The target is a DUF4376 domain-containing protein from an unclassified Roseivivax.

Target sequence, possibly a single domain of the protein: MITVERAPEQKAKAAAQVATDVNARITLERDRRLASGASFNVIGIADPVPLTGRPSDQTVYLALLMQAQALKAALNDTATITLRDGANHIHELTPDQVLQLIGQGQAWFEAVMVTSWAMKDGTAPFEAGPPDDLTDDAHWPPVFPASMAQAAGRFQRATT

Starting minibinder: KKDDDDDDEYEAMYLFRKAVRKYLEAQLKKQKKNGTSSPDFTKKIYRKLFKKLKKFAKKNGLDHFFKDLNFIKYLVFKI

Predicted complex (target, then binder):
Amino acid sequence: MITVERAPEQKAKAAAQVATDVNARITLERDRRLASGASFNVIGIADPVPLTGRPSDQTVYLALLMQAQALKAALNDTATITLRDGANHIHELTPDQVLQLIGQGQAWFEAVMVTSWAMKDGTAPFEAGPPDDLTDDAHWPPVFPASMAQAAGRFQRATT
Amino acid sequence: KKDDDDDDEYEAMYLFRKAVRKYLEAQLKKQKKNGTSSPDFTKKIYRKLFKKLKKFAKKNGLDHFFKDLNFIKYLVFKI
């Protein structure tokens, strides 16, 4: 069998393809997490409200945000906006509750986007490159509120 | 850098929603400063916003947002 050594240009092309493939995997994992979404605490609602983040969901959230702003502009703090959450529970939210919920959802979405950019660009905390295991939750924004009492209650109830 | 992620629908939606949020926050600050509170003023702001967003979507190849923009417009002006 005759072995042919690669030219420098073919090596550079193969390396560029590997980098593009890694970025595509980062984007795919990012999008999976955005679509799955996260849960948020809302004043006046006992349990965290889960929101999914598919593009169609984000369109609905934009409409609800604009409705809440329109009601606030009309000085109407008591009319409610109907929201169906990611667990299919129906909420009647005040304009302030919608602003709080959607605002947290947007901040979480931004955190996921920023994480993916840091992985691709090699900025902190990924100066050594993207993680070997992109599916490790430790690299991504959390999907639950930081509530020790609520988290402890969930784990204790689930384990029995 | 845009060419590295050609079909990034989630990033496009993120940037779009961020721009809309910034615009709405600026209008809320103006309203608070001027003491203006009128449904008609709010509707004028939103008509101008939707016209700009429709042009933005067309220019940036986000034409599937036209359907979503019309749905958002319907929900907002239903109030």

Every structure and binding outcome here is a computer prediction, and none has been measured in an experiment.

Problem: The first candidate makes the binder edits Asp8→Ser, Phe65→Leu and Leu75→Ile. Asp8, in the opening loop, forms a salt bridge with the target's Arg30 but lies near its like-charged Asp31. In helix 3, Phe65 has no steady target contact, and the Leu75 backbone hydrogen-bonds to the target's Gln67. Where does this candidate stand against the start in predicted binding?

Solution: Ahead, and it becomes the working design. Ile75 packs against Gln67, Leu65 grazes the target's Thr59, and Ser8 has no steady partner. The binder's Asp6 gains a salt bridge to the target's Lys120. Relief of the repulsion near Asp31 may help, though no edit is isolated.

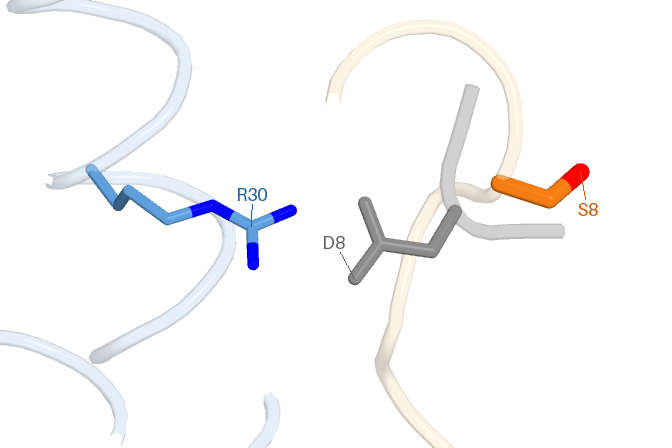
Asp8→Ser beside the target's Arg30, with the old side chain gray, the new one orange and target residues blue. Only one of the repeated predictions is pictured each time, with dashes for its possible hydrogen bonds; the text counts only contacts that most of the models share.

Problem: Arg17, in helix 1, hydrogen-bonds to the target's Gln58 and Gln106. Lys54 in helix 2 and Asp68 in helix 3 have no steady target contacts. If you try Arg17→Gln, Lys54→Arg and Asp68→Lys, what outcome do you anticipate?

Solution: A large predicted improvement, and all three edits join the working design. Gln17 lies against the target's Leu62 and Phe109, Lys68 brushes its Thr59, and the binder's Arg54 stays unengaged. A shorter, neutral side chain may suit that hydrophobic patch better than arginine, but the credit belongs to the group.

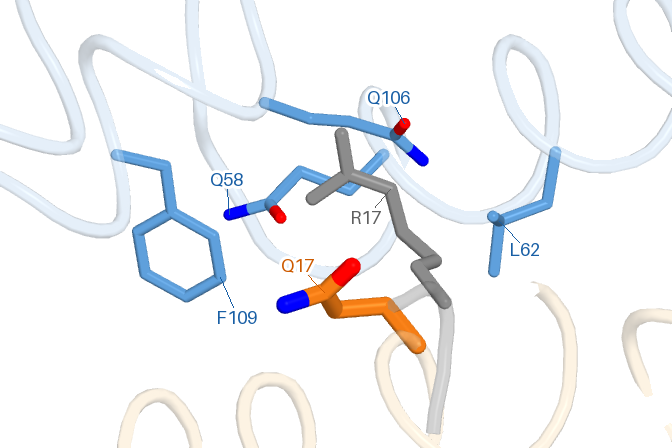
Arg17→Gln with the target's Gln58, Leu62, Gln106 and Phe109.

Problem: Asp6, in the opening loop, forms salt bridges with the target's Arg30 and Lys120. Tyr14, in helix 1, rests on the target's Phe109, Glu110, Met113 and Trp117, while Lys68 only skims its Thr59. What is the binding verdict on Asp6→Ser, Tyr14→Asp and Lys68→Glu?

Solution: Unfavorable, with far weaker predicted binding, so the working design stays. No reliable pose emerges. A plausible cause is the exchange of an aromatic ring for a small acid on a largely hydrophobic surface beside Glu110.

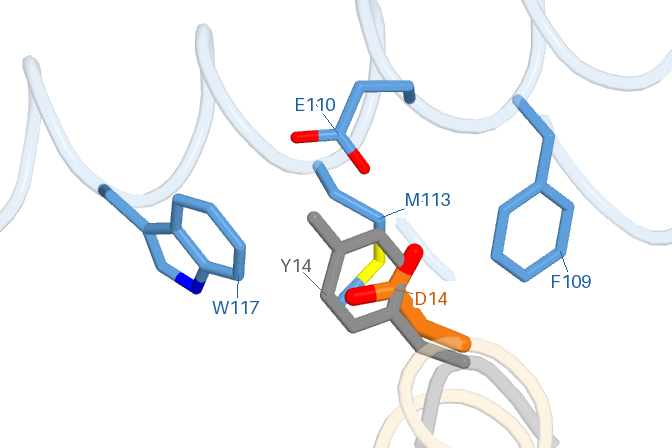
Tyr14→Asp with the target's Phe109, Glu110, Met113 and Trp117.

Problem: In helix 1, Tyr10 lies across the target's Asp31, Leu34, Ala35, Arg54 and Pro55, and Phe16 meets its Leu62. Phe77, in helix 3, touches the target's Met66 and Gln67. Where do Tyr10→Arg, Phe16→Gln and Phe77→Trp leave this candidate relative to the working design?

Solution: Far behind in predicted binding, and the edits are dropped. The model cannot place the binder with confidence. Putting polar side chains where rings met hydrophobic residues probably costs packing, although the bulkier Trp77 could also contribute.

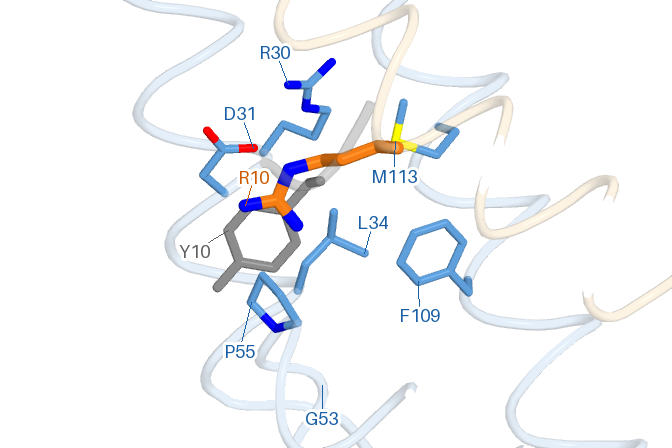
Tyr10→Arg with target residues including Arg30, Asp31, Leu34, Pro55 and Phe109.

Problem: Asp3, in the binder's opening loop, has no steady contact with the target. What would you expect from Asp3→Phe?

Solution: A steep predicted decline, so Asp3 stays. Phe3 finds no partner either. Elsewhere, the binder's Asp5, Glu11 and Arg21 lose contacts with the target's Lys120, Trp117 and Gln106, respectively. The effect seems indirect, and the contacts do not explain its size.

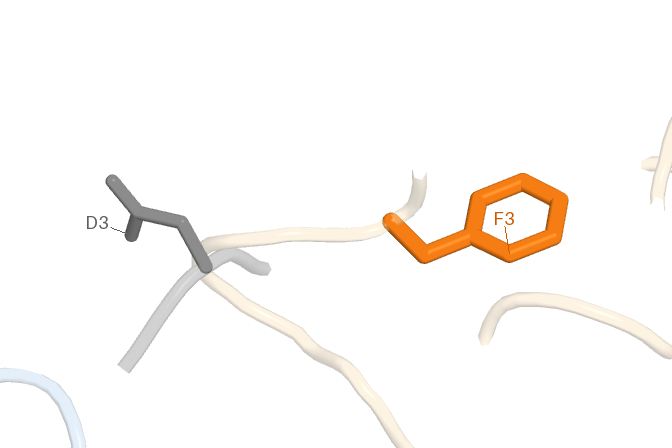
Asp3→Phe, with the old binder laid onto the new pose and no target residue near enough to draw.

Problem: The binder's Phe16 packs against the target's Leu62. What is the verdict on Phe16→Leu alone?

Solution: Unfavorable, with weaker predicted binding, and Phe16 is kept. Leu16 still reaches Leu62, but the binder's Gln17 no longer does, and its Glu11 loses bonds to the target's Arg30 and Trp117. The larger ring may seat helix 1 better.

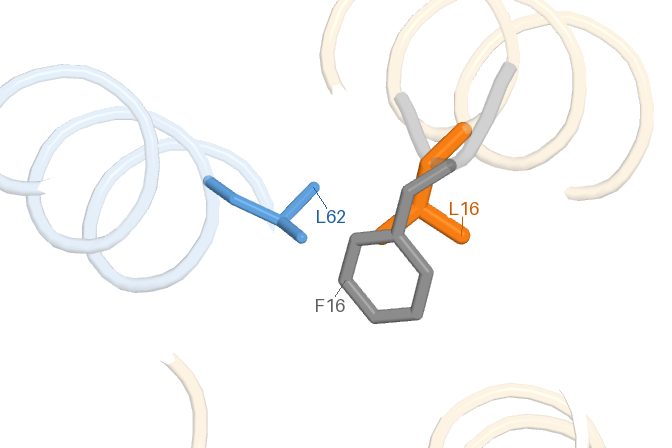
Phe16→Leu beside the target's Leu62.

Problem: Asp6 pairs with the target's Arg30 and Lys120, Tyr10 covers the patch around its Leu34 and Pro55, and Met13, in helix 1, touches its Pro55, Gln58 and Leu62. Where does a candidate with Asp6→Asn, Tyr10→Trp and Met13→Asn stand?

Solution: Far behind the working design in predicted binding, so it is set aside. Trp10 covers the same patch, but Asn6 only grazes the target's Ala24 and Thr27. Asn13 hydrogen-bonds to Gln58 and gives up Leu62, while the binder's Tyr14 leaves the target's Phe109. Thinner hydrophobic packing may matter, though the causes cannot be separated.

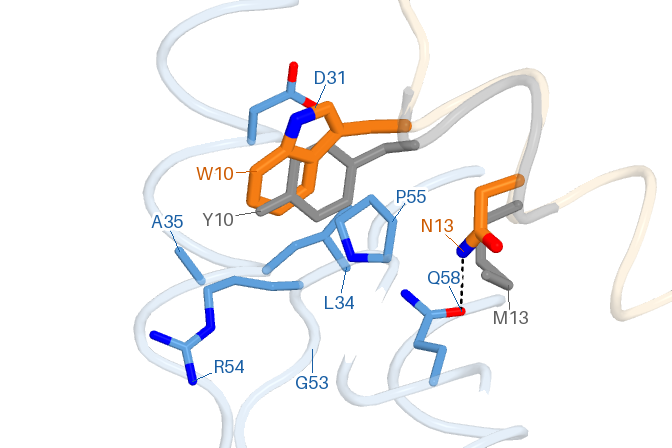
Tyr10→Trp and Met13→Asn with target residues including Asp31, Leu34, Arg54, Pro55 and Gln58.

Problem: Ala57, in the binder's helix 2, makes no steady target contact. If you try Ala57→Leu, what do you anticipate?

Solution: A predicted improvement, and Leu57 enters the working design. It has no target partner either, yet the binder's Gln17 gains a hydrogen bond to the target's Gln106. Binder residues Lys68 and Phe71 settle on the target's Pro55 and Thr59, while the binder's Leu69 withdraws. Leucine may adjust how the binder's helices pack together.

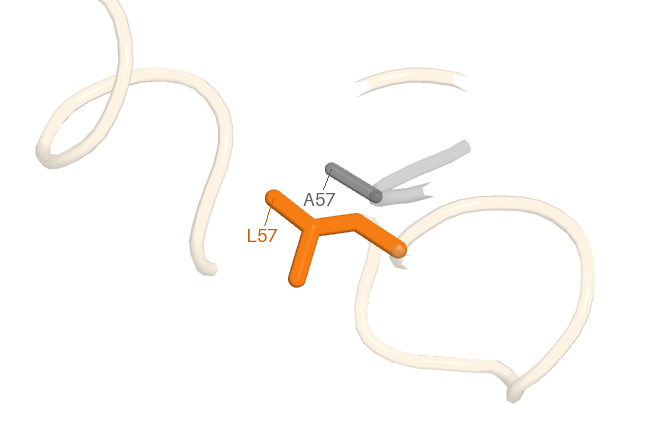
Ala57→Leu, with no target residue near enough to draw.

Problem: Glu11, in helix 1, touches the target's Met113, and Phe71, in helix 3, its Thr59. Tyr46, in helix 2, packs on the target's Met66 and Ala70 and hydrogen-bonds to their backbone. What is the verdict on Glu11→Thr, Tyr46→Met and Phe71→Met?

Solution: Strongly unfavorable for predicted binding, and none is kept. Thr11 retains Met113 and adds a hydrogen bond to the target's Arg30. Met46 still packs but lacks tyrosine's hydroxyl and its backbone bonds, and Met71 loses Thr59. Either loss could contribute, as could the binder's Gln17 leaving the target's Leu62 and Phe109.

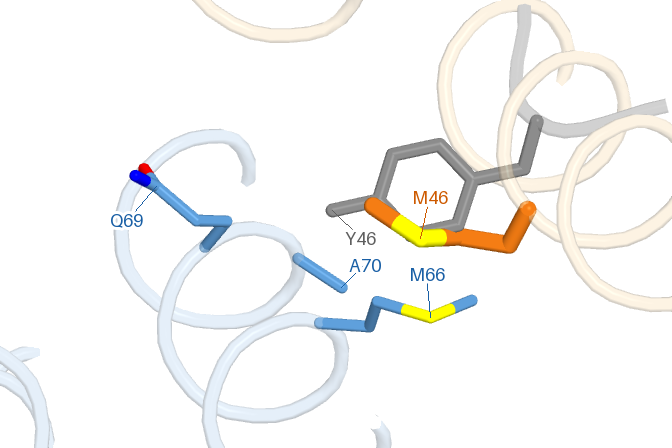
Tyr46→Met with the target's Met66, Gln69 and Ala70.

Problem: Leu28, in the binder's helix 1, leans on the target's Gln69. Where does the Leu28→Ile candidate stand relative to the working design?

Solution: About level in predicted binding, so Leu28 remains. Ile28 makes the same contact, suggesting that either branched shape serves here.

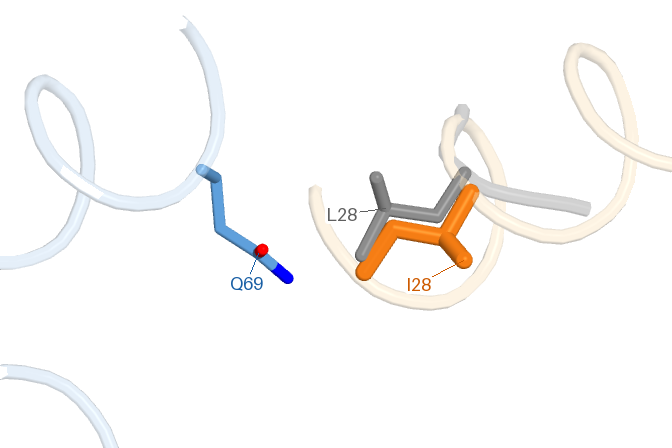
Leu28→Ile beside the target's Gln69.

Problem: In the opening loop, Lys2 has no steady target partner, and Ser8 now hydrogen-bonds to the target's Arg30 and Asp31. Ile79, the binder's last residue, touches the target's Gln67. What would you expect from Lys2→Gln, Ser8→Ala and Ile79→Phe?

Solution: Essentially no predicted change, and the edits are not adopted. Gln2 stays free, Ala8 loses the hydrogen bonds, and Phe79 adds contact with the target's Leu71. The changes may cancel, or each may matter little.

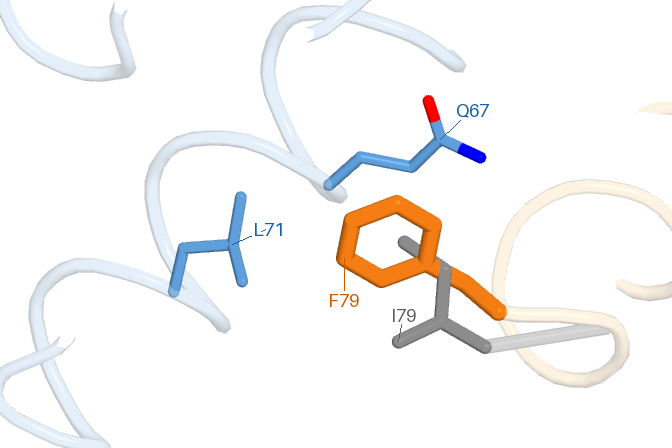
Ile79→Phe with the target's Gln67 and Leu71.

Problem: Ser37, in the loop after helix 1, brushes the target's Ala73, Ala74 and Leu75. What is the verdict on Ser37→Asn?

Solution: Indifferent, with no real change in predicted binding, so Ser37 stays. Asn37 skims the same residues, and this edge of the interface appears to accept either small polar side chain.

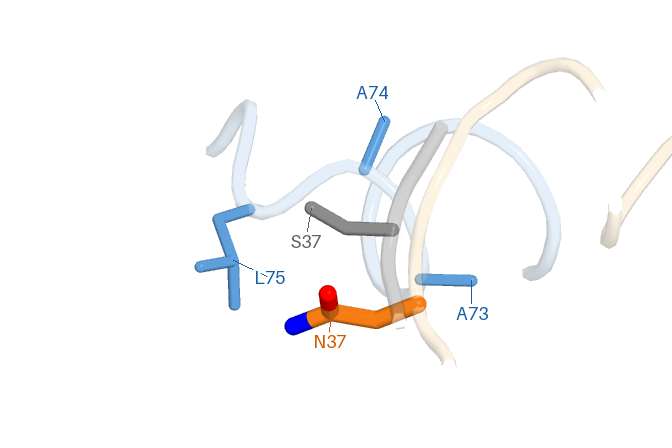
Ser37→Asn with the target's Ala73, Ala74 and Leu75.

Problem: The binder's Ile75 packs against the target's Ala63, and its backbone hydrogen-bonds to the target's Gln67. Where does Ile75→Lys leave the candidate?

Solution: Far behind the working design in predicted binding, and it is discarded. Lys75 holds neither contact. The binder's Gln17 also leaves the target's Leu62 and Phe109, and its Val20 leaves the target's Met66. A charge seems to suit this spot poorly, with effects reaching helix 1.

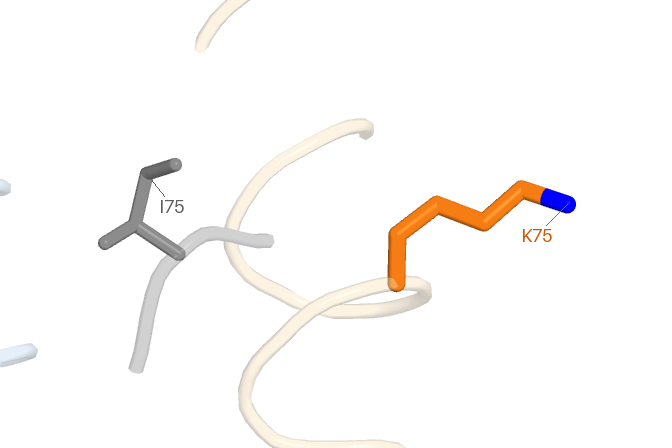
Ile75→Lys, with the old binder laid onto the new pose and no target residue near enough to draw.

Problem: The binder's Asp6 forms salt bridges with the target's Arg30 and Lys120. If you try Asp6→Glu, what do you anticipate?

Solution: Essentially no predicted change, and Asp6 is retained. Glu6 makes no steady contact, but the binder's Asp5 takes up Arg30. Neighboring acids in this loop can apparently stand in for each other.

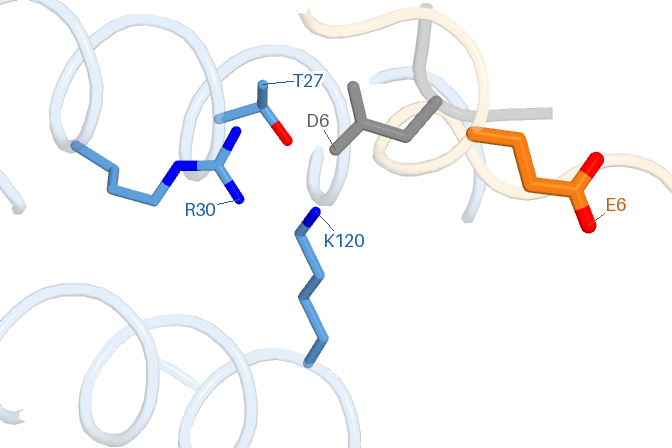
Asp6→Glu with the target's Thr27, Arg30 and Lys120.

Problem: The binder's Glu11 rests against the target's Met113. What is the verdict on Glu11→Asp?

Solution: Indifferent for predicted binding, so Glu11 stays. The shorter Asp11 trades Met113 for a salt bridge with the target's Arg30, which may be an even exchange.

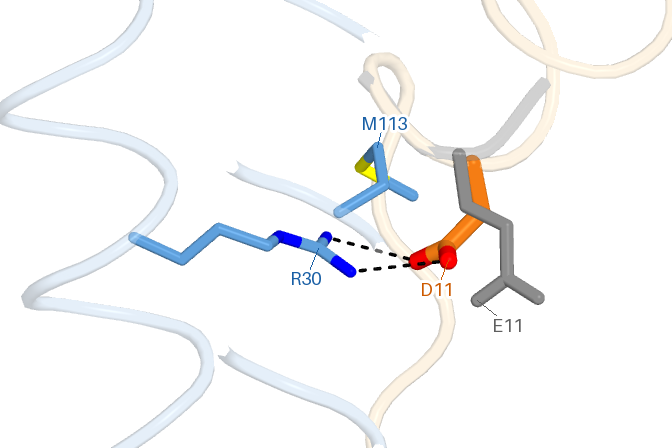
Glu11→Asp with the target's Arg30 and Met113.

Problem: Asp6 pairs with the target's Arg30 and Lys120. In helix 3, Lys68 lies on the target's Pro55 and Thr59, and Val76 on its Met66. Where does a candidate with Asp6→Thr, Lys68→Arg and Val76→Asn stand?

Solution: Far behind the working design in predicted binding, and the edits are dropped. Thr6 has no steady partner, Arg68 shifts to the target's Val60, and Asn76 hydrogen-bonds to its Gln67. The binder's Val20 also loses Met66. The new polar bond may be poor compensation for hydrophobic packing, but no edit is tested alone.

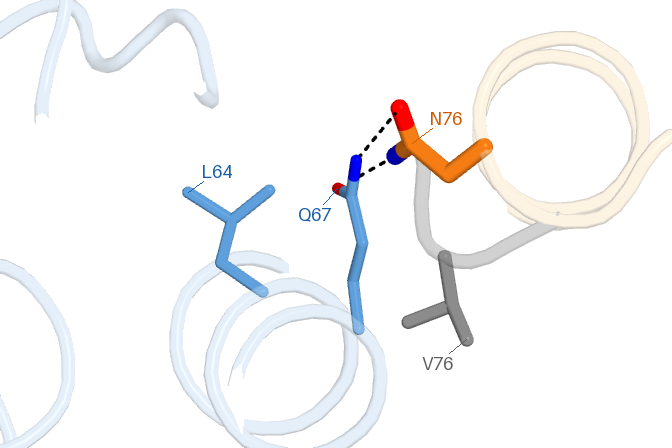
Val76→Asn with the target's Leu64 and Gln67, the old binder laid onto the new pose.

Problem: Lys2 has no steady target contact, Tyr10 spans the target's patch around Leu34 and Pro55, and Phe50, in helix 2, packs on its Met66. What would you expect from Lys2→Gln, Tyr10→Ile and Phe50→Ile?

Solution: A large predicted decline, with no dependable pose, so the working design stands. Gln2 appeared earlier without apparent harm, which casts suspicion on the lost rings. Isoleucine is hydrophobic but may be too short to replace them.

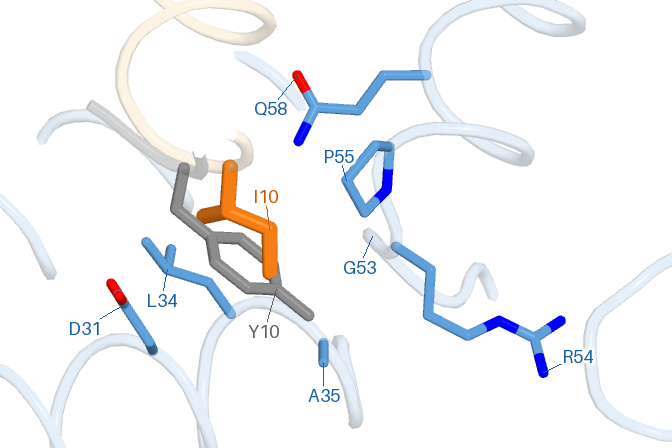
Tyr10→Ile with target residues including Asp31, Leu34, Arg54, Pro55 and Gln58.

The best design overall carries Asp8→Ser, Arg17→Gln, Lys54→Arg, Ala57→Leu, Phe65→Leu, Asp68→Lys and Leu75→Ile. It is predicted to bind far better than the start, with a confidently modelled interface.

Final sequence: KKDDDDDSEYEAMYLFQKAVRKYLEAQLKKQKKNGTSSPDFTKKIYRKLFKKLRKFLKKNGLDHLFKKLNFIKYIVFKI

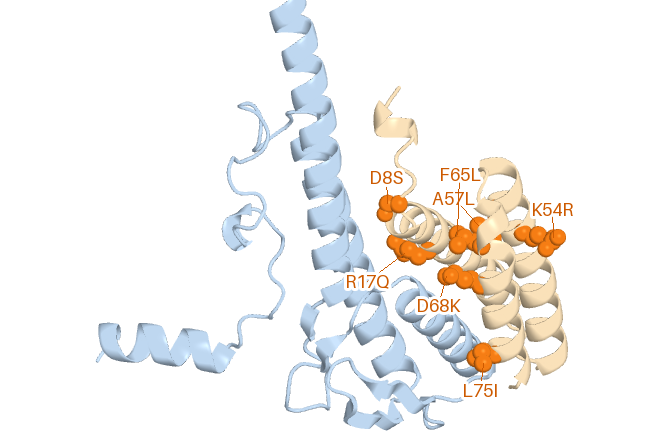
The whole final complex, with the target pale blue, the binder pale orange and side chains that differ from the start as orange spheres.

Against this target, the predictions favor broad hydrophobic contact edged with polar bonds. In binder helix 1, they favor Tyr10 over the target's Leu34 and Pro55, Tyr14 over its Phe109, Met113 and Trp117, and Phe16 and a neutral Gln17 at its Leu62. In helix 2, Tyr46 and Phe50 cover the target's Met66, with the tyrosine also bonding to the target backbone. In helix 3, they favor hydrophobic Phe71, Ile75 and Val76 along the target's Thr59, Ala63 and Met66, with Lys68 nearby. The evidence is most direct at binder positions 16 and 75, since the others changed only in groups.

The predictions also favor an acidic opening loop near the target's Arg30 and Lys120, and leucine over alanine at binder position 57, away from the interface. Conservative swaps at binder positions 6, 11, 28 and 37 make little difference. What they disfavor is shrinking the interface rings, putting charged or polar side chains in place of hydrophobic contacts, and placing phenylalanine at binder position 3.